# Designing a minibinder for a Myb/SANT-like domain

The target is a Myb/SANT-like DNA-binding domain-containing protein from Gammaproteobacteria: MEKKELERLEKHIADVIRQSGIKPLRESLNKTIFLLSFGGLKSMQKVFDEAFDEITEARKYRSWQRITDCLNENTPYNLTLLTVKTMYKRSKKKRGNNQTE

The starting binder has 80 residues: MEDLVELMKEMFPETNEEIKETREDAVEMAKKIENGPYSLEQIIVMLKDFKENGKKYGLDTSKLDKKIEELYKELAKQLQ

The two are predicted to dock like this:
Amino acid sequence: MEKKELERLEKHIADVIRQSGIKPLRESLNKTIFLLSFGGLKSMQKVFDEAFDEITEARKYRSWQRITDCLNENTPYNLTLLTVKTMYKRSKKKRGNNQTE
Amino acid sequence: MEDLVELMKEMFPETNEEIKETREDAVEMAKKIENGPYSLEQIIVMLKDFKENGKKYGLDTSKLDKKIEELYKELAKQLQ
């Protein structure tokens, strides 16, 4: 495939993705990045609890590694993939516990 | 279309403990692609994420590269 045609296809893909409401990765994590950067009184677990819906949406299309790298590039933290998955799973479990009153 | 789950298992071998979490993620995402109503454009974006992951760990991405190229050719046909 020629280089010029490949560039056109990649532009088309980017346009279709944005038009369908799927944000670029950095924008898809705006609330999470804000809370990690400026919510210094919150525990990291509370940040994930508050940003759960945003992270869930980003996870539909992105790998955990890319999400983790994006958070590390845009905040002062140095999170591991395992830490991000663990905090998310804890947040998900809290929401799925119908017997918690 | 070829089985993406098997492609990801080959690219991210179970015998490498350093990539365990990345392999689990890749297999999970391949299952989503096989079972979900994703567009060709969305699938390309999702597979490119795992190509970057493979490059990060120095893994052989050649089979995934060929798959992505096949999807680009298919997209080009749809747009003619």
């Amino acid at each position: 495939m020629e280089k010029k045609e490949l560039e056109r296809l990649e532009k088309h893909i980017a346009d279709v993705i944005r038009q369908s409401g799927i944000k670029p990765l950095r924008e898809s994590l705006n609330k999470t990045i804000f809370l990690l950067s400026f919510g210094g009184l919150k525990s990291m677990q509370k940040v994930f609890d508050e940003a759960f819906d945003e992270i869930t949406e980003a996870r539909k299309y992105r790998s955990w590694q890319r999400i983790t790298d994006c958070l590390n590039e845009n905040t002062p933290y140095n999170l591991t993939l395992l830490t991000v998955k663990t905090m998310y799973k804890r947040s998900k479990k809290k929401r799925g516990n119908n017997q918690t009153e | 279309m070829e089985d993406l789950v098997e492609l990801m298992k080959e690219m991210f071998p179970e015998t490498n403990e350093e990539i365990k979490e990345t392999r689990e993620d890749a297999v999970e995402m391949a299952k989503k692609i096989e079972n979900g109503p994703y567009s060709l454009e969305q699938i390309i974006v999702m597979l490119k994420d795992f190509k970057e992951n493979g490059k990060k760990y120095g893994l052989d991405t050649s089979k995934l590269d060929k798959k992505i190229e096949e999807l680009y050719k298919e997209l080009a046909k749809q747009l003619q």

The site on the target includes a helical face bearing Leu9, Ile13, Val16 and Ile17, a largely polar stretch from Arg59 to Arg66, and an edge at Leu81 and Lys85. Every structure and binding outcome here is computed, not measured. Each step mutates the running best, initially the starting binder.

## The polar stretch and its flanks

Problem: Does Tyr38 to Trp with Asp49 to Gln enhance predicted affinity over the running best?

Solution: No, it is comparable, and neither mutation stays. Either ring at binder loop position 38 rests on target Tyr61. On helix 3, Gln49 gives up the salt bridge to target Arg66 but adds hydrogen bonds to Tyr61 and Ser63, which may compensate.

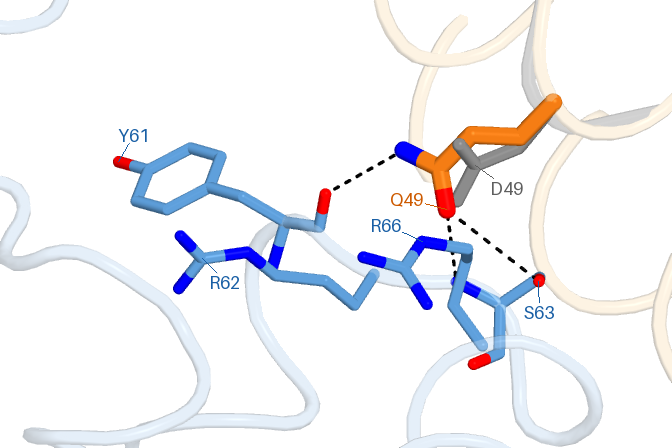
Asp49 to Gln beside target Tyr61, Arg62, Ser63 and Arg66, with the old side chain gray, the new orange and the target blue. Throughout, dashed lines are the polar contacts of just the one model drawn; some don't hold up in repeat predictions, and the text doesn't count them.

Problem: How do Asp49 to Asn and Tyr72 to Asn affect predicted affinity?

Solution: It falls sharply, with no reliable pose. The pair removes a charge facing target Arg66 and a helix 4 ring covering target Leu6, Leu9 and Ile13. Either loss could be responsible.

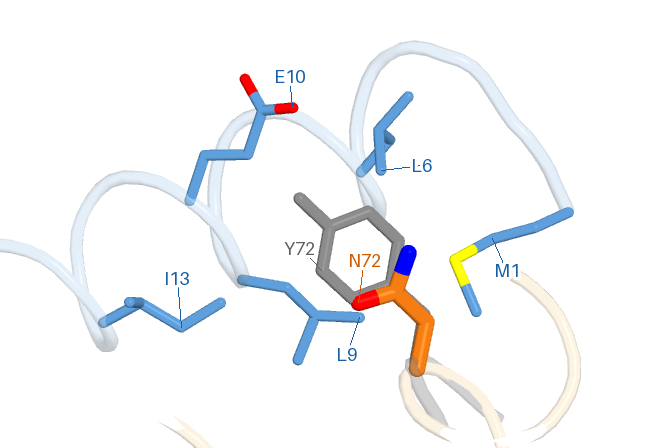
Tyr72 to Asn, overlaid on the earlier pose, near target Leu6, Leu9, Glu10 and Ile13.

Problem: Does Thr22 to Asn with Asp49 to Phe improve modelled binding?

Solution: No, it declines. Binder position 22 only grazes the target either way. Phe49 lies against target Ser63, Gln65 and Arg66 without aspartate's hydrogen bond or salt bridge, making it the likelier, though unproven, cause.

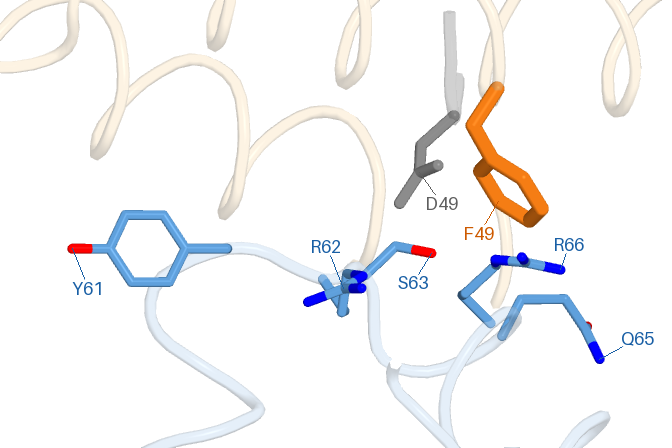
Asp49 to Phe near target Ser63, Gln65 and Arg66.

Problem: Does Asp25 to Trp enhance predicted affinity?

Solution: No, it is greatly diminished, and the docking becomes uncertain. On helix 2, Asp25 pairs with target Arg59 and hydrogen-bonds to the Trp64 backbone. A bulky, neutral indole probably cannot replace that carboxylate.

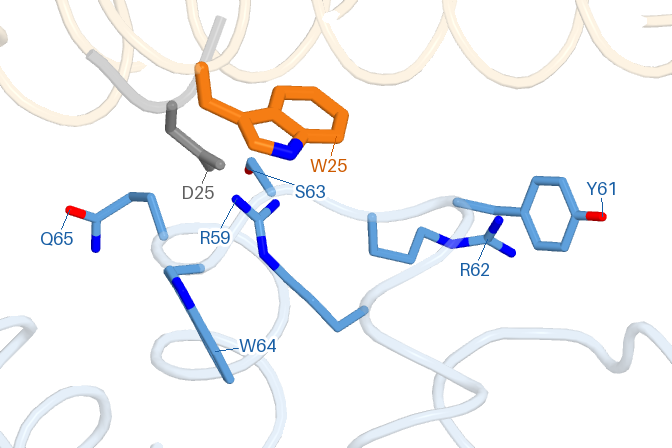
Asp25 to Trp near target Arg59, Ser63 and Trp64.

Problem: What do Asp25 to Val and Ile44 to Val do to computed affinity?

Solution: It drops steeply, again without a dependable pose. Valine cannot make Asp25's polar bonds, and shortening Ile44 on helix 3 may also loosen packing against target Ile13.

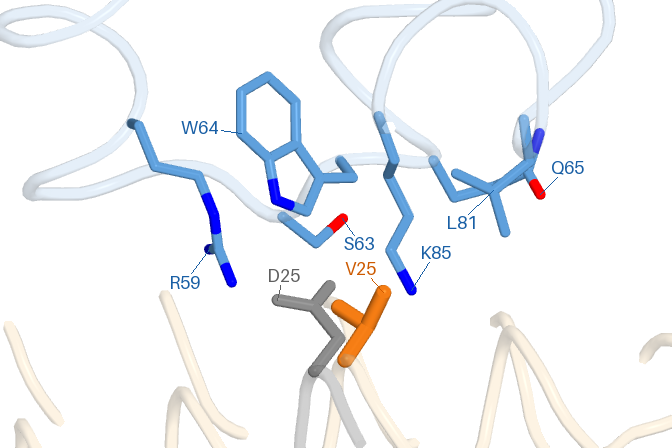
Asp25 to Val near target Arg59, Ser63 and Trp64.

## Helix 3 and the outer contacts

Problem: Does Asn53 to Asp with Glu69 to Leu improve predicted binding?

Solution: Yes, greatly, and both mutations enter the running best. On helix 3, Asp53 keeps the hydrogen bond to target Ser63 and takes over the Arg66 salt bridge from binder Asp49. On helix 4, Leu69 touches target Glu5, where glutamate had no lasting contact. Better charge pairing and added packing are both plausible, and this step cannot separate them.

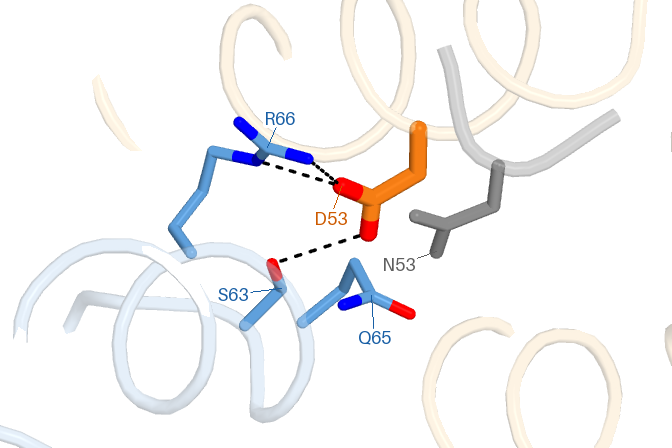
Asn53 to Asp beside target Ser63, Gln65 and Arg66.

Problem: Does Glu21 to Trp enhance predicted affinity?

Solution: No, it is comparable, so Glu21 stays. Tryptophan at this helix 2 position still meets target Leu81 and Leu82 but loses the bonds to Lys85, suggesting that those are dispensable.

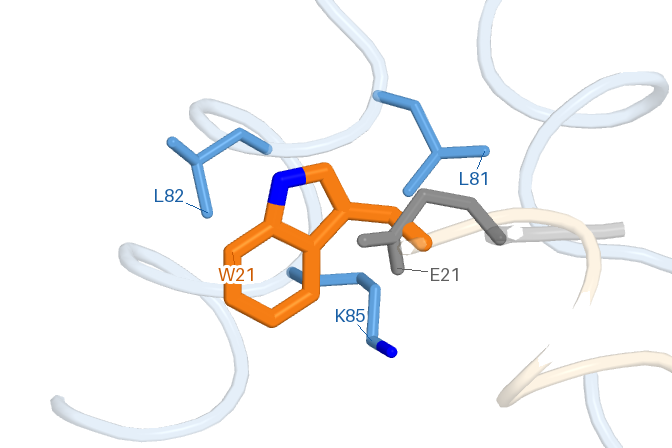
Glu21 to Trp beside target Leu81, Leu82 and Lys85.

Problem: How do Phe50 to Leu and Tyr57 to Trp affect modelled affinity?

Solution: There is no discernible effect, and neither is kept. These helix 3 positions lose their light contacts with target Ser63 and Gln65. Meanwhile binder Met29 and Lys32 engage target Arg59, possibly offsetting the loss.

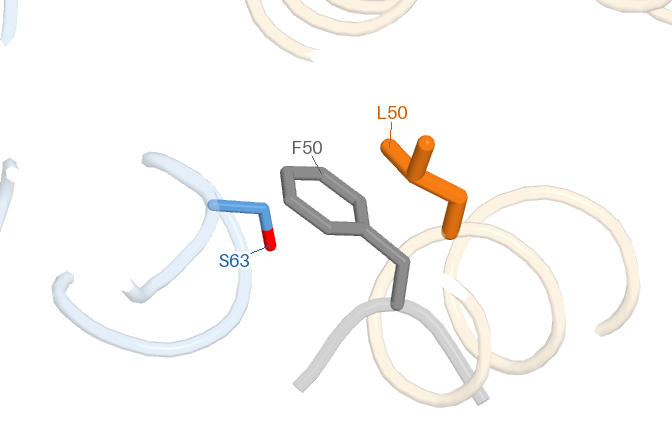
Phe50 to Leu near target Ser63.

Problem: Does Asp25 to Leu with Asp65 to Ser improve computed binding?

Solution: No, it declines severely. Neither new residue holds onto the target: position 25 loses Arg59 and Trp64, and position 65 on helix 4 loses Leu6. Binder Glu21 and Glu24 also shed contacts, as though helix 2 has lost its anchor.

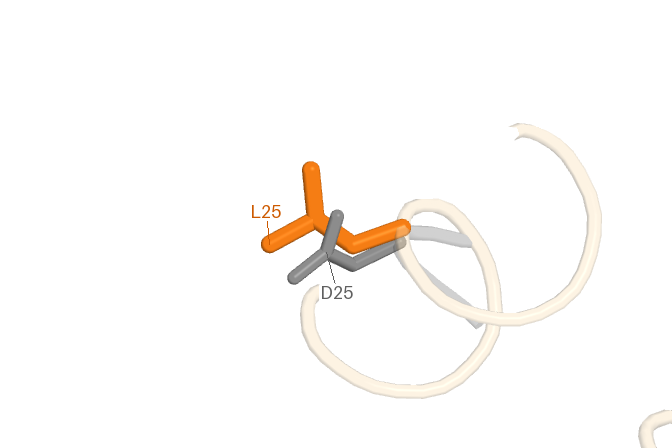
Asp25 to Leu, with the old binder overlaid on the new pose and no target residue near enough to draw.

Problem: Does Lys48 to Phe enhance predicted affinity?

Solution: No, it is comparable, so Lys48 remains. From helix 3, lysine touches target Ile13, while the ring also reaches Leu9 and Glu10. Broader contact alone is apparently not enough.

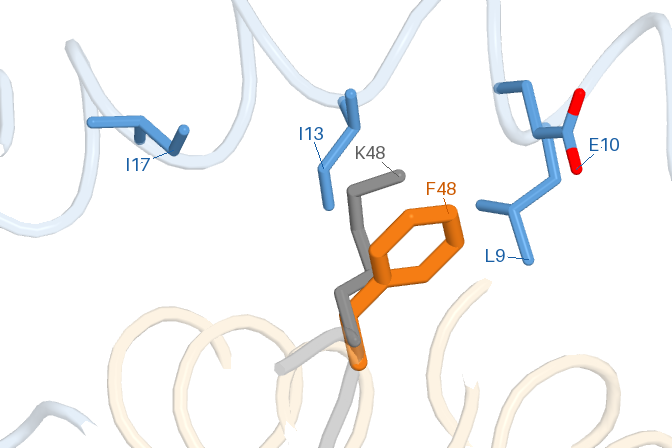
Lys48 to Phe near target Leu9, Glu10 and Ile13.

Problem: What does Gln42 to His do to predicted affinity?

Solution: It increases, and His42 joins the running best. This helix 3 residue leaves target Ser20 but stays against Ile22 and Tyr61. Binder Met29 now meets target Arg59 and Tyr61, and binder Tyr38 trades packing on Tyr61 for a hydrogen bond to the target's Lys60 backbone. The compact ring may help its neighbours settle.

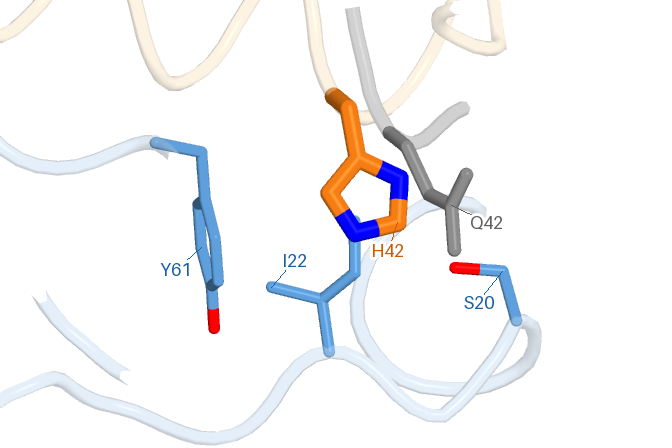
Gln42 to His beside target Ser20, Ile22 and Tyr61.

## Around target Arg59 and Tyr61

Problem: Does Asp25 to Pro improve modelled binding?

Solution: No, it declines dramatically, leaving no trustworthy pose. Proline cannot make aspartate's bonds to target Arg59 and Trp64, and it may also distort helix 2.

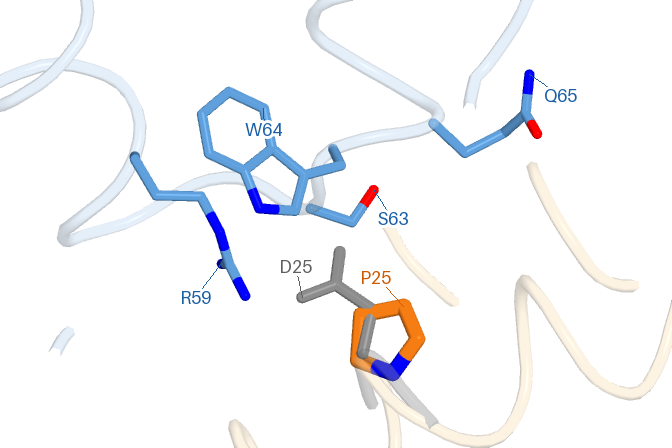
Asp25 to Pro near target Arg59, Ser63 and Trp64.

Problem: Does Val45 to Ala enhance predicted affinity?

Solution: No, it is greatly diminished. Val45 on helix 3 nestles among target Ile17, Ile22, Tyr61 and Arg62, which alanine hardly reaches. Binder Met29 and Tyr38 lose their holds too, suggesting that this hydrophobic plug supports the surrounding interface.

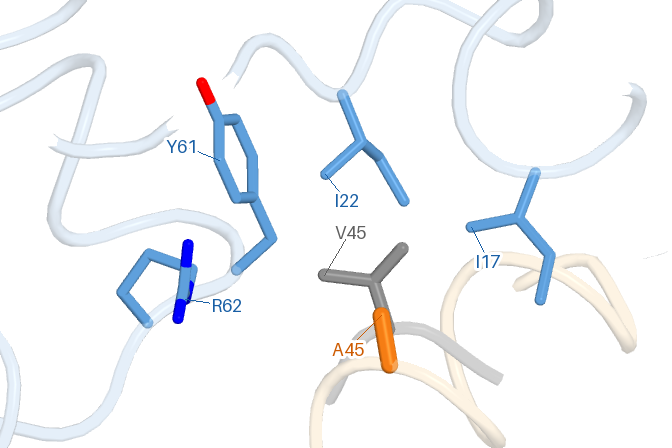
Val45 to Ala among target Ile17, Ile22, Tyr61 and Arg62.

Problem: How do Asp25 to His and Leu79 to Phe affect computed affinity?

Solution: It decreases sharply. On helix 4, Phe79 meets target Val16 just as leucine does. His25 touches target Ser63 but loses Arg59 and Trp64, making it the stronger suspect.

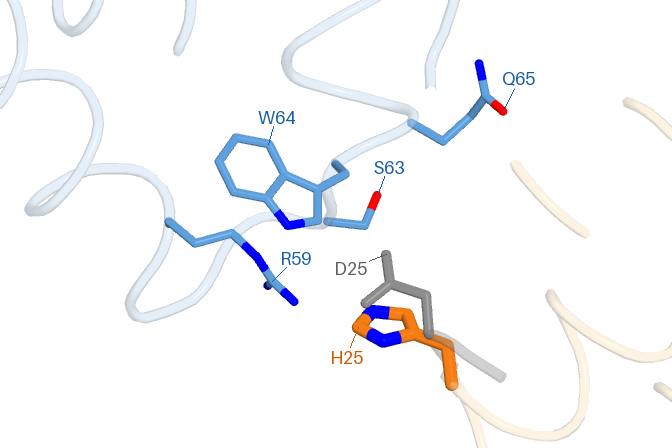
Asp25 to His near target Arg59, Ser63 and Trp64.

Problem: Does Asp25 to Phe improve predicted binding?

Solution: No, it declines steeply. The ring lies against target Arg59, Tyr61, Arg62 and Ser63, and binder Glu21 picks up the Arg59 salt bridge. Neither seems to replace a carboxylate that also bonds to the target's Trp64 backbone.

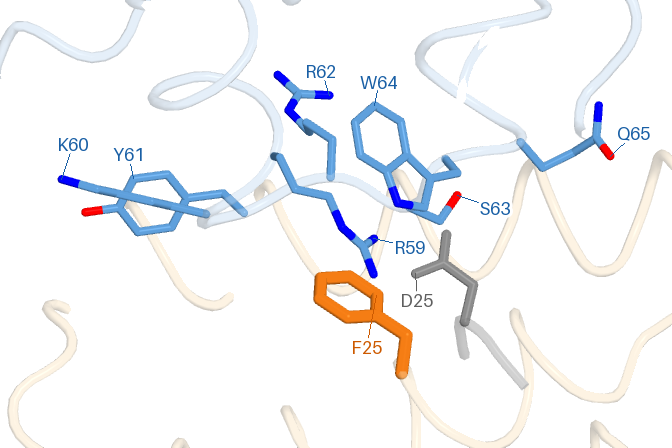
Asp25 to Phe against target Arg59, Tyr61, Arg62 and Ser63.

## The faces of helices 3 and 4

Problem: Does Lys56 to Arg with Tyr72 to Phe enhance predicted affinity?

Solution: No, it is diminished. Arg56 retains the salt bridge to target Asp69, and Phe72 still covers target Leu9, Glu10 and Ile13. Elsewhere, binder Glu52 and Asp53 let go of target Arg66, which may matter, but the mutated residues' own contacts do not explain the decline.

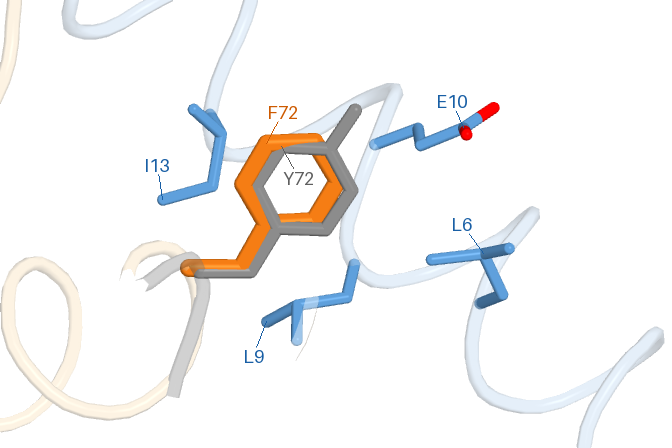
Tyr72 to Phe beside target Leu9, Glu10 and Ile13.

Problem: What do Ile44 to Met and Glu52 to Ala do to modelled affinity?

Solution: It decreases. Met44 adds target Ile13 to its Ile17 contact, while Ala52 still touches target Arg66. Removing negative charge beside that arginine could hurt, as could methionine's flexibility, but the contacts do not settle it.

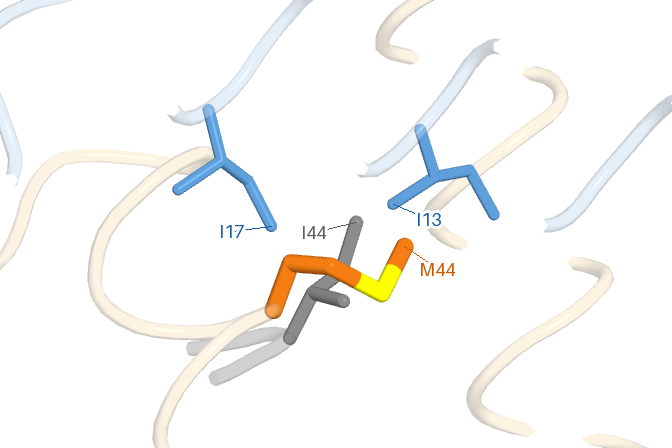
Ile44 to Met beside target Ile13 and Ile17.

Problem: Does Asp49 to Ser improve predicted binding?

Solution: No, it declines severely. In the running best, Asp49 forms a salt bridge with target Arg62 and touches Arg66. Serine hydrogen-bonds to target Ser63 but loses both of those interactions, perhaps because it is short as well as neutral.

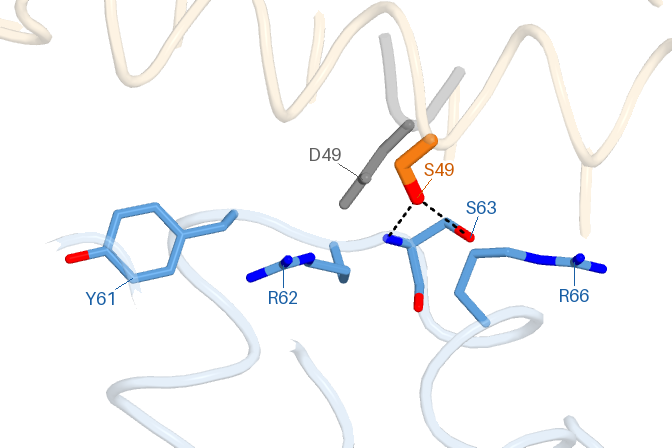
Asp49 to Ser near target Arg62, Ser63 and Arg66.

Problem: Does Asp49 to Thr enhance computed affinity?

Solution: No, it is greatly diminished. Threonine likewise bonds to target Ser63 while losing the Arg62 salt bridge and the Arg66 contact. Glutamine still reaches Arg66 and is tolerated alongside Trp38 in the starting binder, so reach may matter as well as charge.

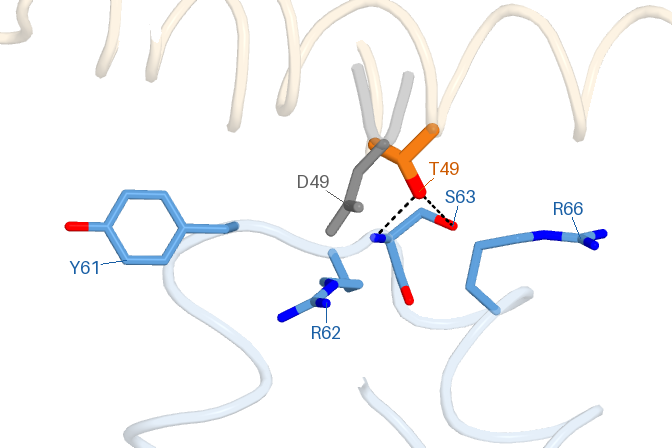
Asp49 to Thr near target Arg62, Ser63 and Arg66.

## What this target wants

The best design carries Gln42 to His, Asn53 to Asp and Glu69 to Leu, and is predicted to bind far better than the start: MEDLVELMKEMFPETNEEIKETREDAVEMAKKIENGPYSLEHIIVMLKDFKEDGKKYGLDTSKLDKKILELYKELAKQLQ

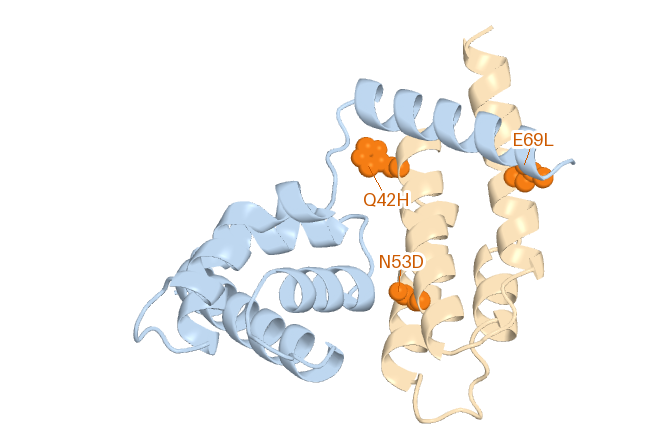
The final complex, with the target pale blue, the binder pale orange and side chains that differ from the start as orange spheres.

The predictions favor aspartates facing the target's arginines: binder Asp25 at Arg59 and the Trp64 backbone, Asp49 at Arg62 and Ser63, and Asp53 at Arg66. Support for Asp53 is shared with Leu69, which finally rests against target Met1.

Beside this polar network, they favor snug packing, with binder Val45 against target Ile17, Ile22 and Tyr61, and His42 alongside. Binder Tyr72, Leu75 and Leu79 cover the target's hydrophobic helical face, though none is tested alone. Binder positions 21, 48, 50 and 57 accept the substitutions tried without a predicted gain.

The predictions argue against replacing Asp25, shrinking Val45, or putting a short hydroxyl side chain at position 49, and against adding bulky rings at the expense of the central polar bonds.